Client: Which surface of the target does this antibody Fv cover?

Consultant: It lies across several strands and the adjoining loops of a PRC-barrel domain-containing protein from Ermolyevavirinae. All structures and effects on binding here are computed, not measured.

Client: The target sequence is: MNKFKCVASSIRPDRNGNAFTLESIKKFENLEKPILVNYDQSRVVGRVTDAEVVDGKLIVSGELVVDITDLFVAPSFRSIDAYVEPDSDTLVHTNIEVMSYGLTTSHSDYEATPVEFLKED

The starting design is: VH: QVQLVQSGAEVKKPGSSVKVSCKASGYFFVNYAISWVRQAPGQGLEYLGYIDADDGETNYNEKFKGRVTITADKSTSTAYMELSSLRSEDTAVYYCARLQVVNDRLYGMDVWGQGTMVTVSS VL: DVVMTQSPLSLPVTLGQPASISCRSSQSLVDSRGVTMLNWFQQRPGQSPRRLIYKASGRVSGVPDRFSGSGSGTDFTLKISRVEAEDVGVYYCMQRYKLQITFGQGTKLEIK

Backbone model:
Amino acid sequence: MNKFKCVASSIRPDRNGNAFTLESIKKFENLEKPILVNYDQSRVVGRVTDAEVVDGKLIVSGELVVDITDLFVAPSFRSIDAYVEPDSDTLVHTNIEVMSYGLTTSHSDYEATPVEFLKED
Amino acid sequence: QVQLVQSGAEVKKPGSSVKVSCKASGYFFVNYAISWVRQAPGQGLEYLGYIDADDGETNYNEKFKGRVTITADKSTSTAYMELSSLRSEDTAVYYCARLQVVNDRLYGMDVWGQGTMVTVSS
Amino acid sequence: DVVMTQSPLSLPVTLGQPASISCRSSQSLVDSRGVTMLNWFQQRPGQSPRRLIYKASGRVSGVPDRFSGSGSGTDFTLKISRVEAEDVGVYYCMQRYKLQITFGQGTKLEIK
């Protein structure tokens, strides 16, 4: 298992027209969740073991079975309530249920960073 | 990138059934619903129904209830629409489109499949 | 059941001239939070539908600013300020009130 850290998401509107309120994105804090390859629900390739929201960014760390660079860890959630921004087509999620994460080459969040693998020696 | 890719064209006889697939990629399939819309040659768009990919809950246009079945396979990120007891007036292009369902409200139809021509001829 | 009625059904327009398409619903499309559940779609010949307008008046990102939507409650309008050749196709209003979807009949826009 390879230890990693990255920015997974943020409160900034994403490329799919979705955004989190600060309250909703904080639902990811202190939850451990599996990481699935490429949105494929049948393949677990790691886990997020720590998640914290800092300055509106969801920072995650955990373990992956791969050490390939240029990959992103993206959150998966079920939206319980949302509203549409008055001046855009952005759907702002105000209440969510945390599902899992995905390992992907195609991230939607503008603040997301590629996984950074950590050395322990 | 978000994509919906549909199965190929079908030619069917009256009284048979057709099952069209819609493969999603580039997003978490279970976070969205998949809707189905058809268009007969030279005609307008007609809504058939949707399935919520998370819990399998369906919503059907009453006109088609009893003939249409919409399913989803989470493991392959694929939705299916099956129409039974086919008639010549069921000849149409069938589209899938992505929806979001949040607290009993519908959003989206932002991403559409390429369409699947189904021809019903005797 | 919500009935959506478009007019005109056929709209020949001279290039560079404005176009206006009306859509009327049999009941209000405003939900409990004040959101108007009315979208507009464009379908170019041989293509899948494309969303143009959300919430009756919001322009989808990437849609040219010559397209605008207006209206409230039951009466809605899609306008094209200066019709271009690429605007040829069929335009649909769509309601999405209370988990139901209904399209209008469509308006075929042609260059005369």

Consultant: HC and LC mark the binder's heavy and light chains, each numbered sequentially. Every step is compared with the parent, the best design so far.

Client: What does HC Tyr107→Asn do?

Consultant: This CDR-H3 tyrosine rests against target Val84 and Leu91. Predicted affinity decreases sharply, and no reliable pose emerges. A small polar amide probably cannot cover that hydrophobic patch.

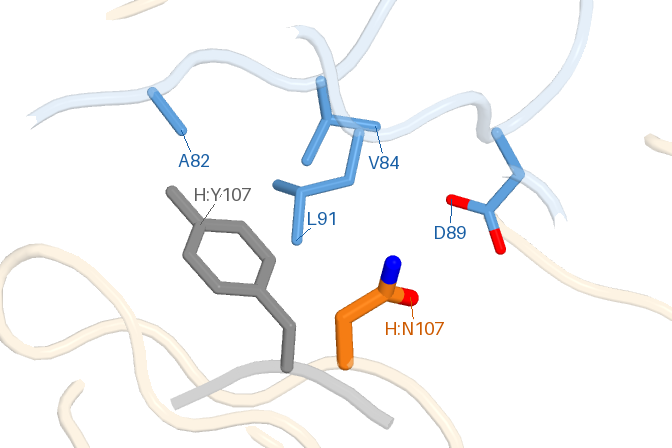
HC Tyr107→Asn is shown with the old side chain gray, the new one orange, and target Ala82, Val84, Asp89 and Leu91 blue. Each close-up shows one of several predicted models, with close polar atoms joined by dashes; a bond that most other predictions lack is treated as absent in the text.

Client: And LC Arg33→Gly?

Consultant: The CDR-L1 arginine forms a salt bridge with target Asp81 and a hydrogen bond to the Ala82 backbone. Predicted binding is essentially unchanged, so the parent stays. Glycine makes no lasting contact, but HC Asn103 gains a hydrogen bond to target Asp81, which may compensate.

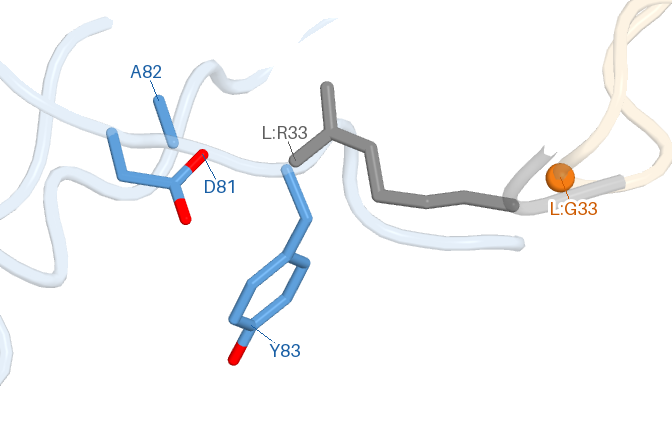
LC Arg33→Gly is shown with target Asp81, Ala82 and Tyr83.

Client: What about HC Gly26→Val?

Consultant: This CDR-H1 glycine just grazes target Tyr39. Valine is predicted to destabilize the complex severely, leaving the pose uncertain. The loop may need glycine's backbone freedom or lack room for a branched side chain.

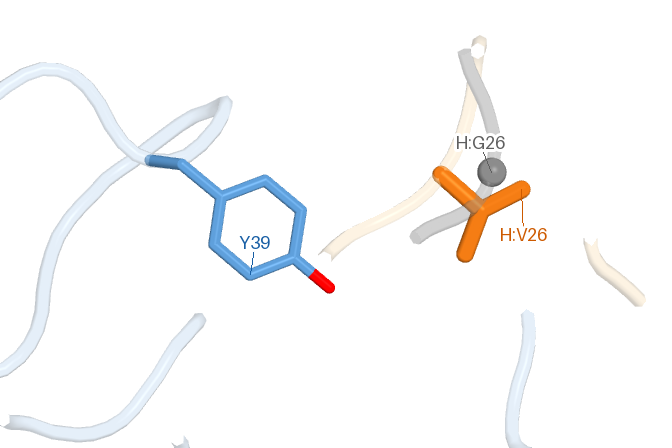
HC Gly26→Val appears beside target Tyr39.

Client: How does HC Gln100→Tyr fare?

Consultant: In CDR-H3, the glutamine hydrogen-bonds to target Asn18 and leans on Leu91. Predicted binding is greatly reduced. There is no trustworthy pose, but a rigid ring plausibly cannot fit where the slimmer amide does.

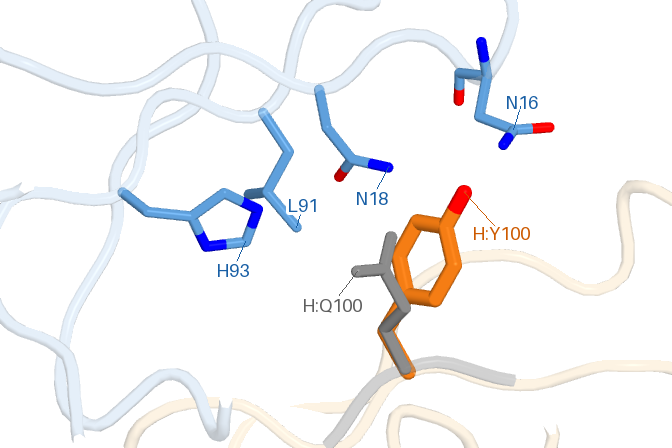
HC Gln100→Tyr is laid onto the parent's pose, with target Asn16, Asn18, Leu91 and His93.

Client: What happens with LC Val35→Gln?

Consultant: This CDR-L1 valine has no consistent target contact. Predicted affinity increases, and the variant becomes the parent. Glutamine brushes target Tyr83 and Val84, so a longer polar side chain may suit this rim, though such light contact explains little.

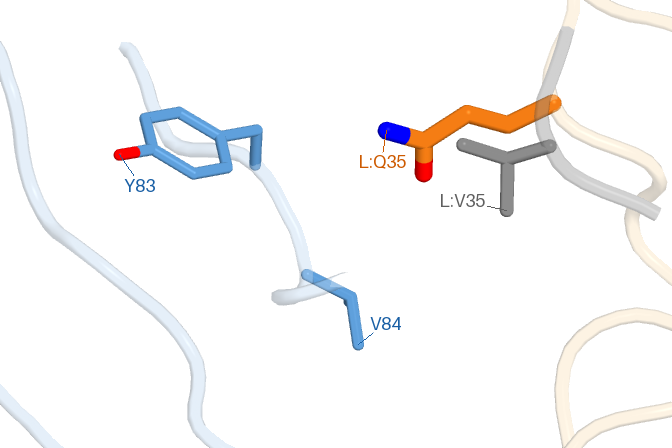
LC Val35→Gln is shown with target Tyr83 and Val84.

Client: And LC Gln35→Ile?

Consultant: Replacing the glutamine that skims target Tyr83 and Val84 is predicted to destabilize the complex. Isoleucine holds no contact, and LC Lys55 loses a hydrogen bond to the target Val84 backbone. Like valine, it may lack the reach or polarity.

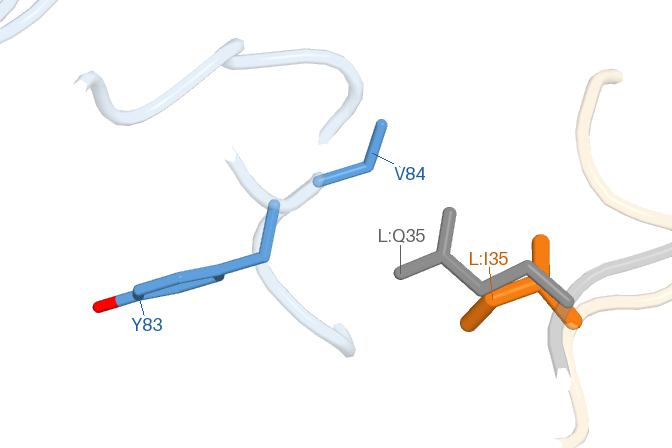
LC Gln35→Ile appears with target Tyr83 and Val84.

Client: What does HC Asp54→Met do?

Consultant: The CDR-H2 aspartate forms a salt bridge with target Arg78. Predicted binding is improved, and methionine is carried forward. It lies against target Phe77, Arg78 and Met99, suggesting that burying nonpolar surface is worth more here than the charge pair.

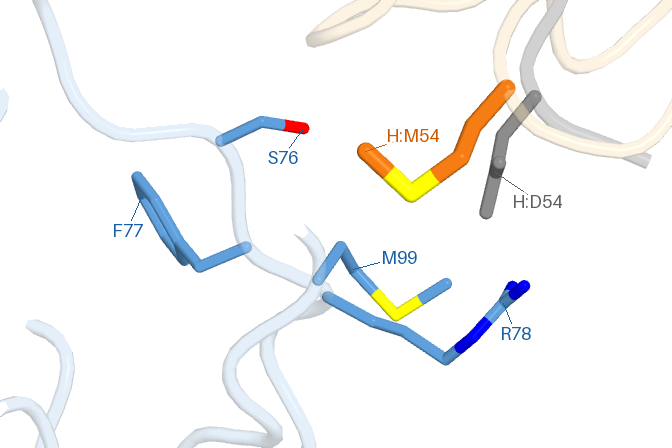
HC Asp54→Met is shown with target Ser76, Phe77, Arg78 and Met99.

Client: What about LC Lys55→Gly?

Consultant: This CDR-L2 lysine touches target Val84 and hydrogen-bonds to the Val84 and Glu85 backbone. Predicted affinity holds about level, and the parent is kept. Those contacts vanish, while HC Asn31 gains a hydrogen bond to target Ser76. The lysine's bonds may add little because water competes for them.

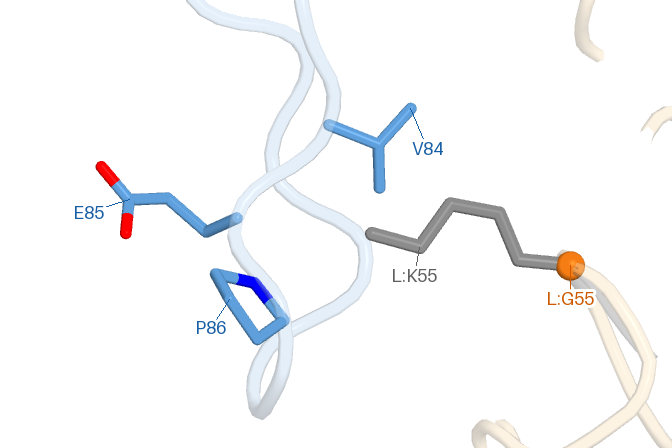
LC Lys55→Gly appears with target Val84, Glu85 and Pro86.

Client: How does the step HC Glu57→Lys fare?

Consultant: The CDR-H2 glutamate has no regular partner on the target. Reversing its charge leaves predicted binding about unchanged, so glutamate stays. Lysine finds no partner either, although HC Met54 loses touch with target Phe77. The position is probably too distant to matter much.

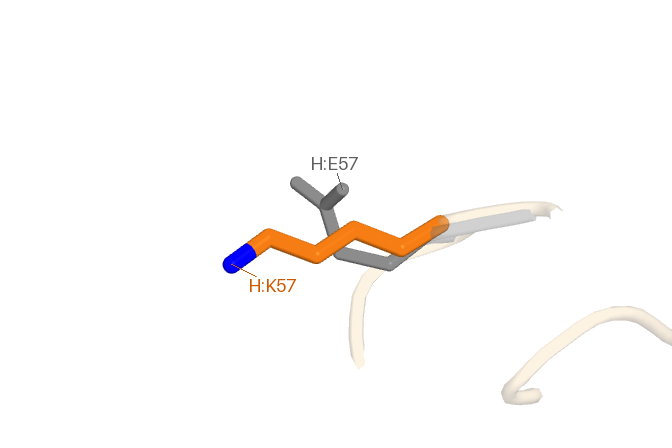
HC Glu57→Lys is shown with no target residue close enough to draw.

Client: And LC Arg33→Trp?

Consultant: In this parent the arginine pairs with target Asp81. Predicted affinity decreases. Tryptophan lies against target Asp81 and Ala82, and HC Arg105 also loses its salt bridge to that aspartate. Since glycine is tolerated, the likely problem is bulk that keeps polar partners from the acid.

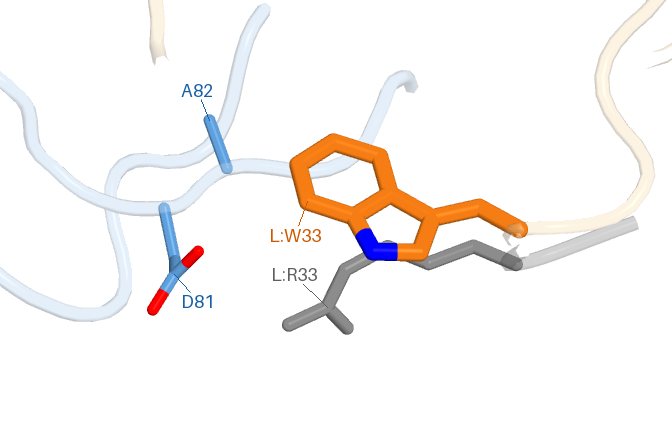
LC Arg33→Trp appears beside target Asp81 and Ala82.

Client: What happens with HC Tyr32→Phe?

Consultant: This CDR-H1 tyrosine contacts target Asn16 and hydrogen-bonds to Asn18. Predicted binding is much the same, and the parent stands. Phenylalanine keeps only the target Asn16 contact, where HC Arg98 joins it, so the hydroxyl seems dispensable.

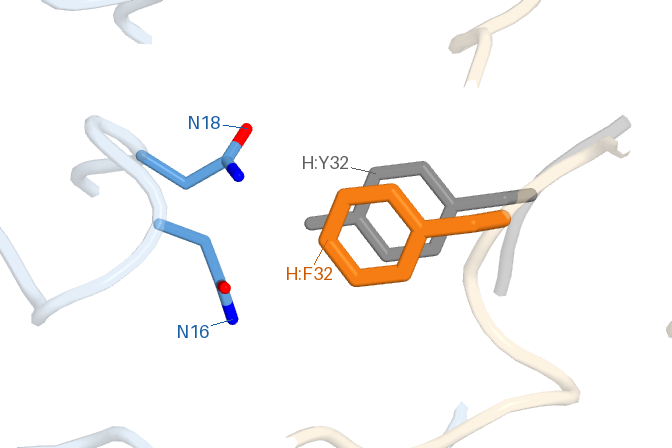
HC Tyr32→Phe is shown with target Asn16 and Asn18.

Client: What does HC Val102→Leu do?

Consultant: The CDR-H3 valine sits against target Ser79, Asp81 and Ala82. Leucine is predicted to destabilize the complex greatly, and no dependable pose remains. Its extra length probably crowds the strand.

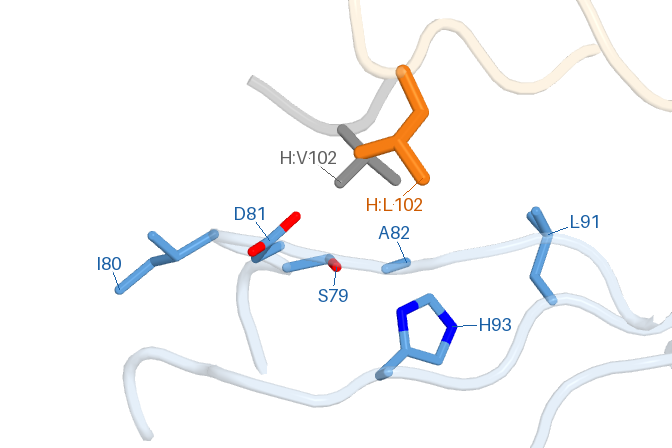
HC Val102→Leu is shown with target Ser79 through Ala82, Leu91 and His93.

Client: What about LC Gln35→Leu?

Consultant: The glutamine lightly touches target Tyr83 and Val84. With leucine, predicted binding is reduced. It makes no stable contact, HC Met54 leaves target Phe77, and HC Arg105 loses its bridge to target Asp81. Valine, isoleucine and leucine all trail glutamine, which suggests that polarity matters.

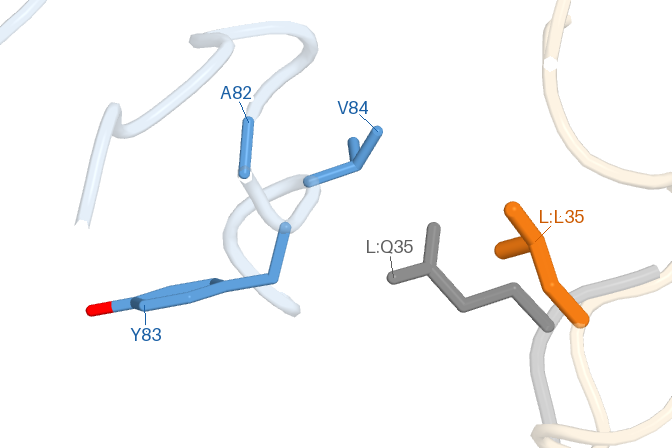
LC Gln35→Leu appears with target Ala82, Tyr83 and Val84.

Client: And HC Val102→Ile?

Consultant: This adds a carbon to the valine facing target Ser79, Asp81 and Ala82. Predicted affinity decreases, though less than with leucine. Isoleucine keeps those contacts and reaches target Leu91, but HC Gln100 loses its hydrogen bond to target Asn18. Valine-like branching may preserve the fit while the added bulk disturbs a neighbor.

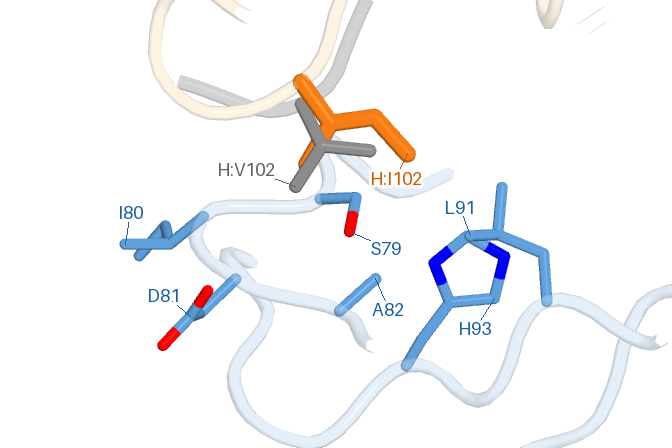
HC Val102→Ile is shown with target Ser79 through Ala82, Leu91 and His93.

Client: How does HC Phe28→Ile fare?

Consultant: This CDR-H1 ring covers target Tyr39, Ala74 and Thr104. The substitution is predicted to stabilize the complex and joins the parent. Isoleucine retains only target Tyr39, but HC Asn31 now settles against target Ser76 and Phe77, hydrogen-bonding to the latter's backbone. A smaller side chain may let the loop sit closer.

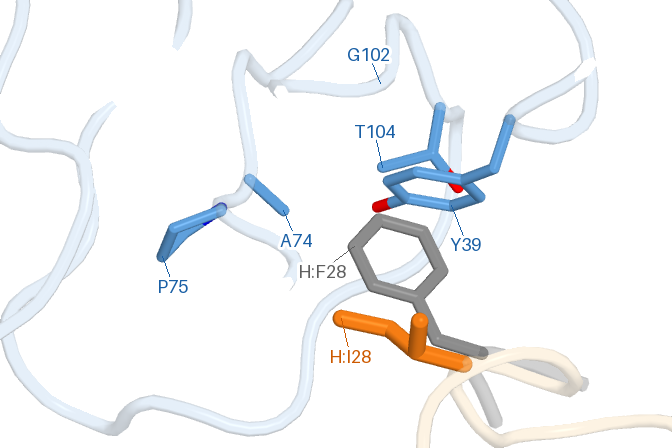
HC Phe28→Ile appears with target Tyr39, Ala74, Pro75, Gly102 and Thr104.

Client: What happens with HC Asn31→Gln?

Consultant: The CDR-H1 asparagine has those contacts with target Ser76 and Phe77. Predicted affinity increases, making this the new parent. Glutamine keeps them, backbone bond included, while HC Met54 shifts from target Phe77 to Arg78. The contacts do not clearly explain the gain; extra length may ease the bond's geometry.

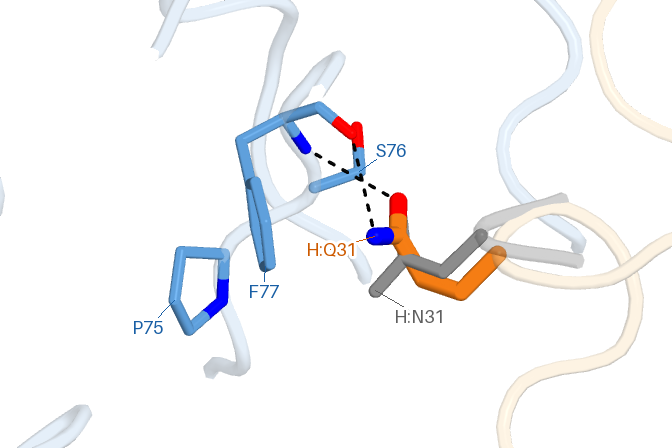
HC Asn31→Gln is shown with target Pro75, Ser76 and Phe77.

Client: What does HC Arg98→Ser do?

Consultant: This CDR-H3 arginine hydrogen-bonds to target Asn16. Predicted binding is sharply reduced. Serine loses that contact and the pose shifts: HC Tyr27, Ile28 and Phe29 pick up target Ala74, Ser76 and Asn18, respectively. Meanwhile HC Val30 leaves target Tyr39, and HC Gln31 loses its target Ser76 contact and Phe77 hydrogen bond. The arginine probably helps orient the binder.

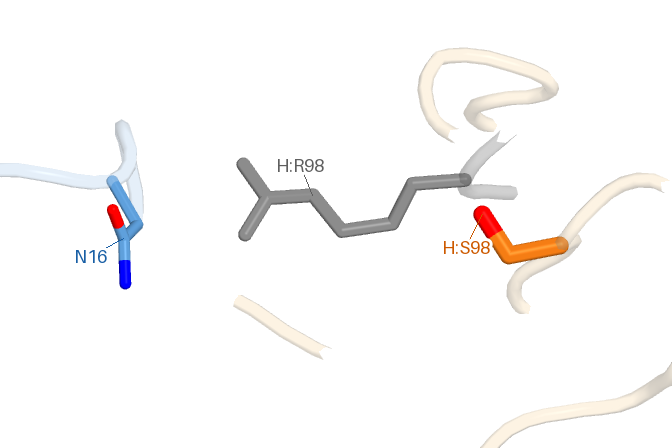
HC Arg98→Ser appears beside target Asn16.

Client: Which design ranks highest overall?

Consultant: The one with HC Phe28→Ile/Asn31→Gln/Asp54→Met and LC Val35→Gln. Its predicted binding is greatly improved over the start, and its interface is modelled with confidence.

Its sequence is: VH: QVQLVQSGAEVKKPGSSVKVSCKASGYIFVQYAISWVRQAPGQGLEYLGYIDAMDGETNYNEKFKGRVTITADKSTSTAYMELSSLRSEDTAVYYCARLQVVNDRLYGMDVWGQGTMVTVSS VL: DVVMTQSPLSLPVTLGQPASISCRSSQSLVDSRGQTMLNWFQQRPGQSPRRLIYKASGRVSGVPDRFSGSGSGTDFTLKISRVEAEDVGVYYCMQRYKLQITFGQGTKLEIK

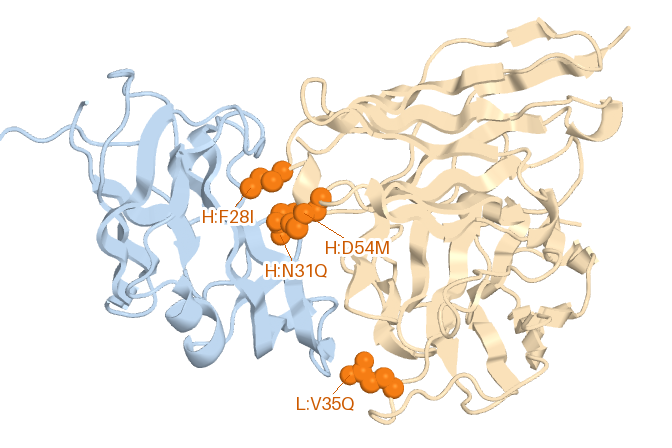
The whole complex shows the target pale blue and the binder pale orange, with side chains that differ from the start as orange spheres.

Client: So what does this target want from a binder?

Consultant: The predictions favor a closely fitted CDR-H3: aromatic HC Tyr107 over target Val84 and Leu91, compact HC Val102 against the strand, and HC Gln100 and Arg98 hydrogen-bonding to target Asn18 and Asn16. Around it they favor isoleucine at HC 28, glutamine at HC 31 to reach the target Phe77 backbone, flexible nonpolar methionine at HC 54, and polar glutamine at LC 35.

The HC Tyr32 hydroxyl and the charges of HC Glu57, LC Arg33 and LC Lys55 each appear to matter less. The predictions argue against extra bulk at HC 26, 100 and 102 or LC 33, small polar replacements at HC 98 and 107, and aliphatic side chains at LC 35.